# Fitting an antibody to a DUF7768 domain-containing protein

The surface this antibody Fv covers on its target, a DUF7768 domain-containing protein, is a patch of helices bordered by loops. One helix presents positively charged arginine and lysine side chains, a neighboring helix adds aromatic rings, and the loops offer hydrophobic side chains and exposed backbone.

Target sequence: MGIDKFNHEGYSDLTTYEALTNIHREEMAADKKAAYLPLVYVCSPYAGDIETNVKNAKRYSRFAVDENAIPVTPHLLYPQFMDDGNASEREMAMHFNYVLLGKCTEVWVFGGVISRGMAREISVAKKRRMKIRWFTQDLKEVGEYD

Starting antibody: VH: QVQLQESGPGLVKPSETLSLTCTVSGFTSRYYHDHWVRQAPGKGLEWLGVIESNGEIEYNTPFTSRLTISVDTSKNQFSLKLSSVTAADTAVYYCARANSKGNYHWGQGTLVTVSS VL: EIVLTQSPDFQSVTPKEKVTITCRASHSVYFSLHWYQQKPDQSPKLLIKHADELESGIPSRFSGSGSGTDFTLTINSLEAEDAATYYCQQEESVPLTFGQGTKLEIK

Antibody residues carry a VH or VL label, unlabeled residues belong to the target, and numbering is sequential along each chain. Each candidate is compared with its parent, the best design so far. All structures and binding effects here are computed and would need confirming by experiment.

## 1. VH E52K with VL E92G and L96F

This candidate ranks far lower than the starting design, with no reliable pose. In the parent, VH Glu52 forms a salt bridge with Arg116, VL Glu92 hydrogen-bonds to Tyr98, and VL Leu96 grazes Arg116. A lysine facing Arg116 could be repelled, but the three effects cannot be separated.

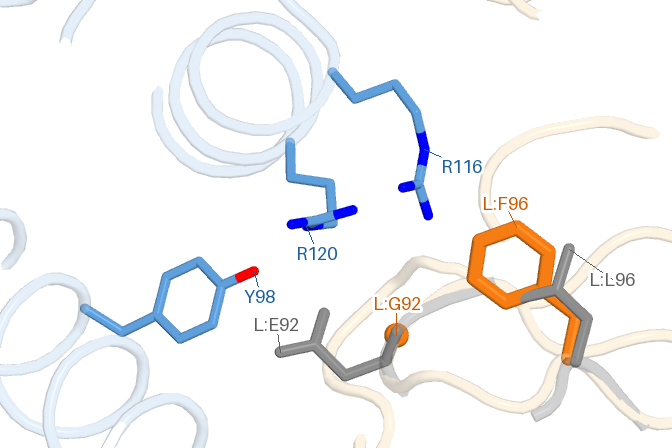
VL E92G and L96F overlaid on the parent near Tyr98, Arg116 and Arg120, with old side chains gray, new ones orange and target residues blue. In every panel, a dashed line is a polar contact in that particular model; the discussion ignores those that don't recur across predictions.

## 2. VL E91Q

This CDR-L3 mutation is expected to reduce affinity sharply. VL Glu91 only brushes Arg116 and Arg120, yet glutamine leaves the complex without a dependable model. The two side chains have similar shapes, so the negative charge probably matters even without close contact.

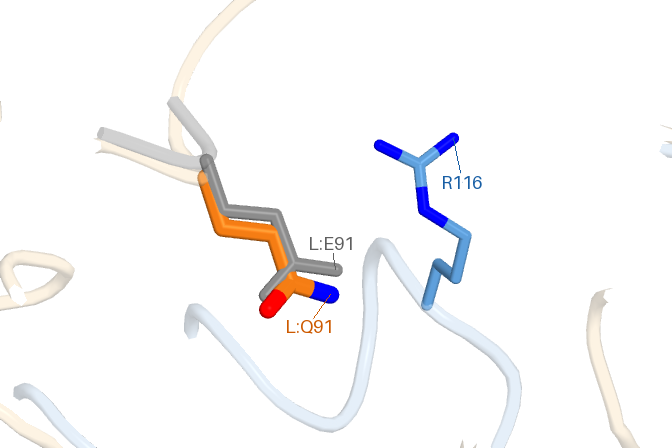
VL E91Q overlaid on the parent beside Arg116.

## 3. VH H33K

Predicted binding is much worse with this CDR-H1 lysine. The parent's histidine rests against Arg116, while the candidate cannot be placed with confidence. Repulsion between lysine and arginine is a plausible cause.

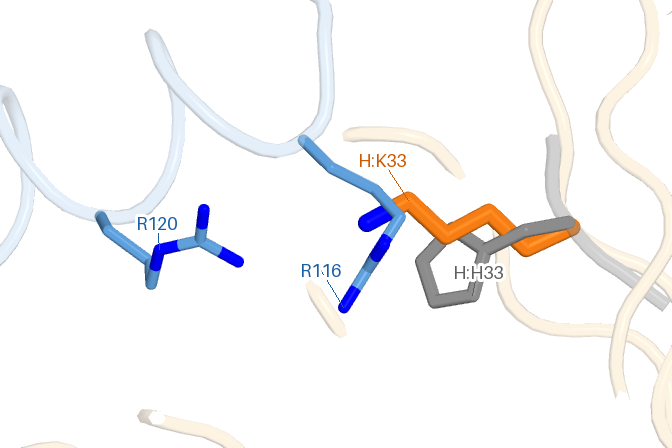
VH H33K overlaid on the parent near Arg116 and Arg120.

## 4. VL F31Y

Tyrosine here is expected to enhance affinity, and the candidate becomes the parent. Both rings reach from CDR-L1 to lie against Val124 and Lys127. The added hydroxyl has no evident partner, so the contacts leave the gain unexplained.

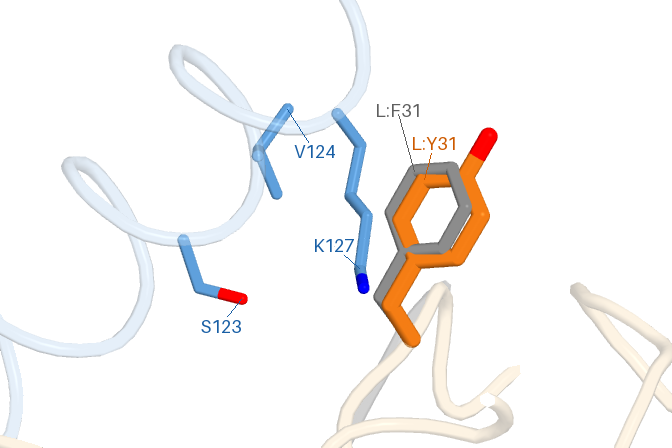
VL F31Y beside Ser123, Val124 and Lys127.

## 5. VH H33Y and E56M with VL S32A

The combination ranks higher, and all three mutations carry forward. Where histidine meets only Arg116, VH Tyr33 also covers Ile114 and Ser115 and hydrogen-bonds to the Ile114 backbone. VH Met56 stays against Ala47 and Gly48 but gives up glutamate's hydrogen bond to the Gly48 backbone. VL Ala32, like the serine before it, hardly reaches Arg120.

Nearby, VH Tyr31 trades Ser115 for contacts with Gly112 and Tyr145. A closer fit along the target loop may explain the gain, though no mutation can take sole credit.

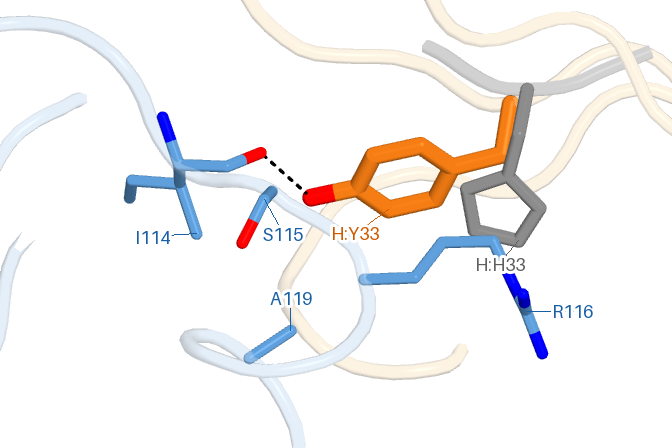
VH H33Y with Ile114, Ser115, Arg116 and Ala119.

## 6. VH E52Y, M56H and S100I

Together these are predicted to bind far worse, and no trustworthy pose emerges. In the parent, VH Glu52 lies along Arg116 and hydrogen-bonds to its backbone, VH Met56 touches Ala47 and Gly48, and VH Ser100 meets Ile114. Lost negative charge, added bulk or both could be responsible.

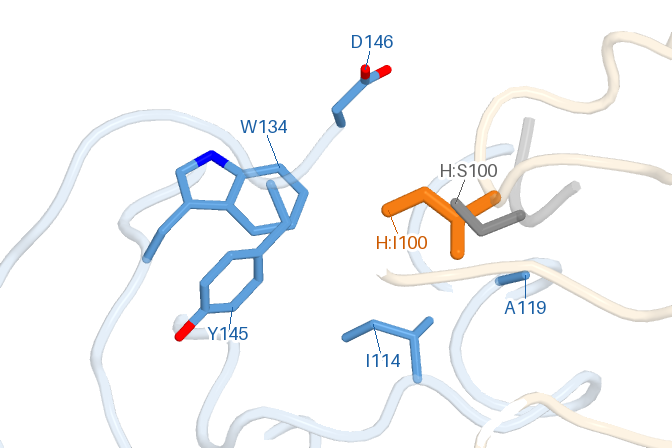
VH S100I among Ile114, Ala119, Trp134, Tyr145 and Asp146.

## 7. VH R30K

Expected affinity is essentially unchanged, so the parent stays. VH Arg30 makes a backbone hydrogen bond with Asp146, whereas lysine holds no lasting contact. That bond apparently contributes little.

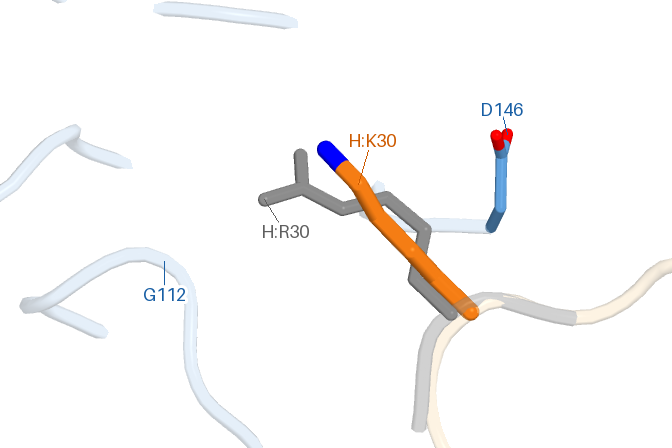
VH R30K near Gly112 and Asp146.

## 8. VH R30K and Y33Q with VL H27Q

This set ranks lower than the parent. VH Gln33 still meets Arg116 but loses tyrosine's hold on Ile114 and Ser115, and VH Tyr31 lets go of Gly112 and Tyr145. The contacts of VH Arg30 with Asp146 and VL His27 with the target's Glu91 also disappear.

A salt bridge from VH Glu52 to Arg116 and a hydrogen bond from VL Ser93 to the target's Glu91 appear but do not compensate. Since VH R30K alone is neutral, the other two mutations are the likelier causes.

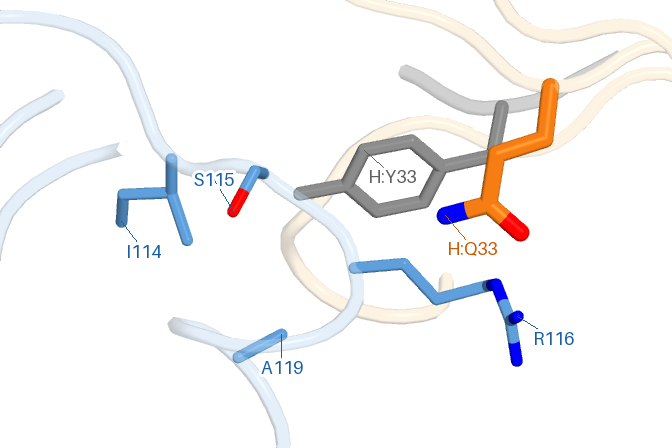
VH Y33Q with Ile114, Ser115, Arg116 and Ala119.

## 9. VH Y31S

The serine variant is predicted to bind better and takes over as parent. Tyrosine spreads across Gly112, Val113, Ile114, Tyr145 and Asp146, hydrogen-bonding to the Gly112 backbone. Serine settles against Ile114 and bonds to that backbone instead.

VH Tyr33 loses its packing against Ile114 but gains a hydrogen bond to the Ser115 backbone, while VL Glu91 loses a backbone hydrogen bond with Arg120. Well-placed hydrogen bonds may be worth more on this loop than broad coverage.

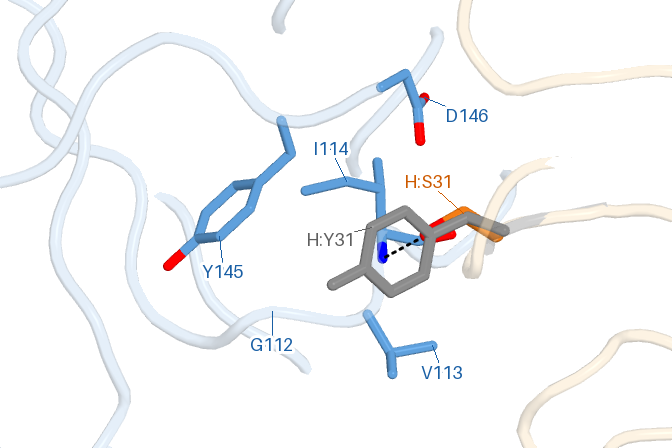
VH Y31S among Gly112, Val113, Ile114, Tyr145 and Asp146.

## 10. VL Y31R

A large reduction in affinity is expected from this mutation. VL Tyr31 leans on Lys127, but arginine only skims Glu144 in a shifted pose. Lys127 loses its salt bridge with VL Glu53 and its backbone hydrogen bond with VL His50, and VH Val50 leaves Arg116. Phenylalanine and tyrosine can both lie along lysine's hydrocarbon stem, whereas arginine probably repels its charged tip.

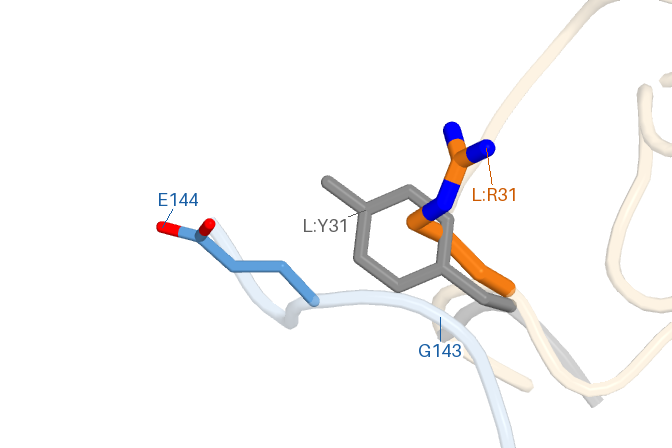
VL Y31R near Gly143 and Glu144, with the parent overlaid on the candidate's pose.

## 11. VH Y33T and S100G with VL E92N

The candidate ranks far below its parent. VH Thr33 keeps touching Arg116 but loses the hydrogen bonds to the Ile114 and Ser115 backbone, and VH Gly100 retains little of serine's contact with Ile114. VH Val50 also parts from Arg116.

VL Glu92 hydrogen-bonds to Tyr98 and forms a salt bridge with Arg120, while the shorter, neutral asparagine merely grazes them and Met94. Any of these losses could contribute.

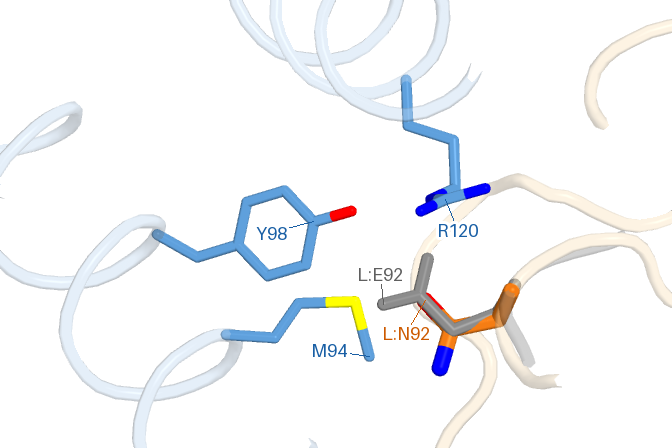
VL E92N beside Met94, Tyr98 and Arg120.

## 12. VH E52N

With asparagine in this CDR-H2 position, the antibody is predicted to bind much worse. VH Glu52 holds Arg116 through packing, a salt bridge and a hydrogen bond to its backbone, while the candidate yields no convincing pose. This mutation isolates the position and suggests that glutamate's charge, reach or both are needed.

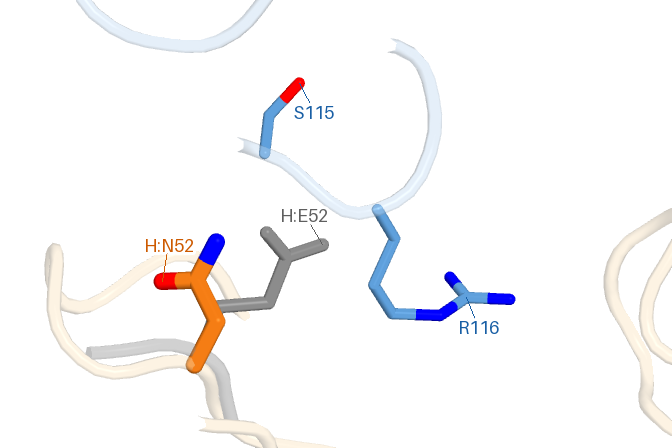
VH E52N overlaid on the parent near Ser115 and Arg116.

## 13. VH N54S

This candidate ranks about level with the parent, which is retained. Asparagine lightly touches Val113 and Ser115, and serine brushes only Val113, consistent with a peripheral position. A salt bridge appears between VH Glu58 and Arg116 without a clear predicted benefit.

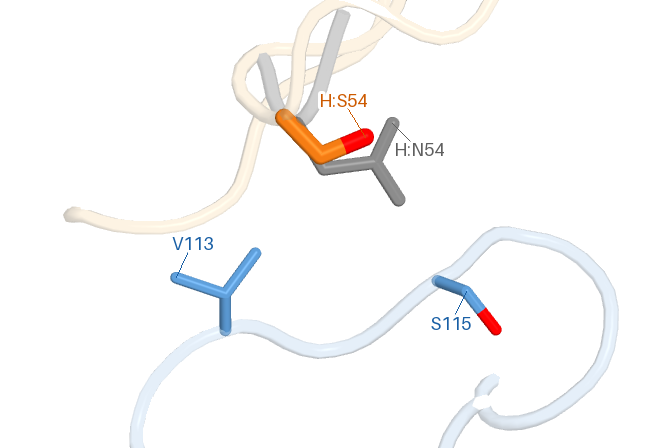
VH N54S near Val113 and Ser115.

## 14. VH S31R

Arginine here is expected to reduce affinity greatly. The parent's serine hydrogen-bonds to the Ile114 backbone, but the candidate's pose is too uncertain to interpret. Size alone is an unlikely explanation, because tyrosine also fits here, so arginine's charge or shape may be the problem.

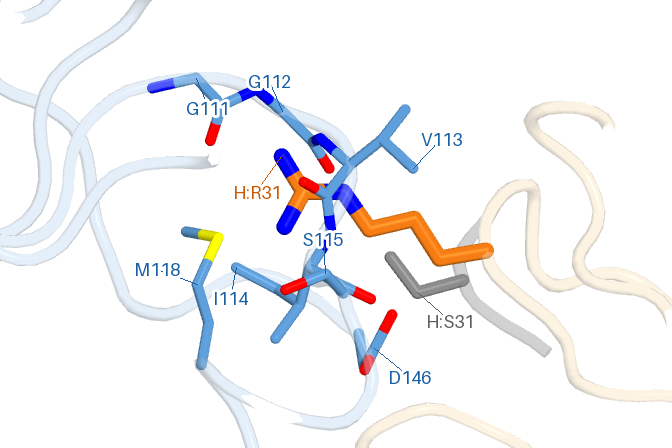
VH S31R overlaid on the parent near Gly112, Val113, Ile114, Ser115 and Asp146.

## What the predictions favor

The best design is candidate 9, which ranks far higher than the start and has a confidently modeled interface. It carries VH Y31S, H33Y and E56M with VL F31Y and S32A.

Final antibody: VH: QVQLQESGPGLVKPSETLSLTCTVSGFTSRSYYDHWVRQAPGKGLEWLGVIESNGMIEYNTPFTSRLTISVDTSKNQFSLKLSSVTAADTAVYYCARANSKGNYHWGQGTLVTVSS VL: EIVLTQSPDFQSVTPKEKVTITCRASHSVYYALHWYQQKPDQSPKLLIKHADELESGIPSRFSGSGSGTDFTLTINSLEAEDAATYYCQQEESVPLTFGQGTKLEIK

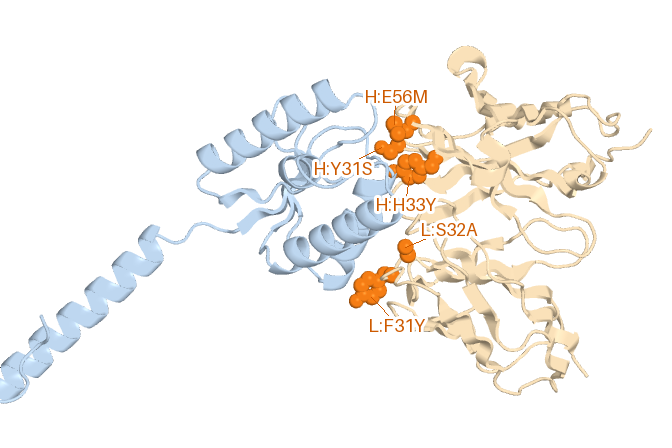
The final complex, with the target pale blue, the antibody pale orange and side chains that differ from the start as orange spheres.

The predictions favor acidic side chains facing the target's positive helix. Single mutations support glutamate at VH 52, against Arg116, and at VL 91, despite its light contact. VL Glu92 pairs with Arg120 and VL Asp52 and Glu53 with Lys127, though none is tested alone.

Along the Ile114 and Ser115 loop, the preferred side chains offer hydroxyls to the backbone: a small serine at VH 31 and, on evidence from combined mutations, a longer tyrosine at VH 33. Against Lys127, VL 31 does best with an aromatic ring, tyrosine ahead of phenylalanine.

VH 30 and VH 54 tolerate the conservative changes tried. The predictions argue against neutralizing VH Glu52 or VL Glu91, and against placing a positive side chain at VH 31, VH 33 or VL 31.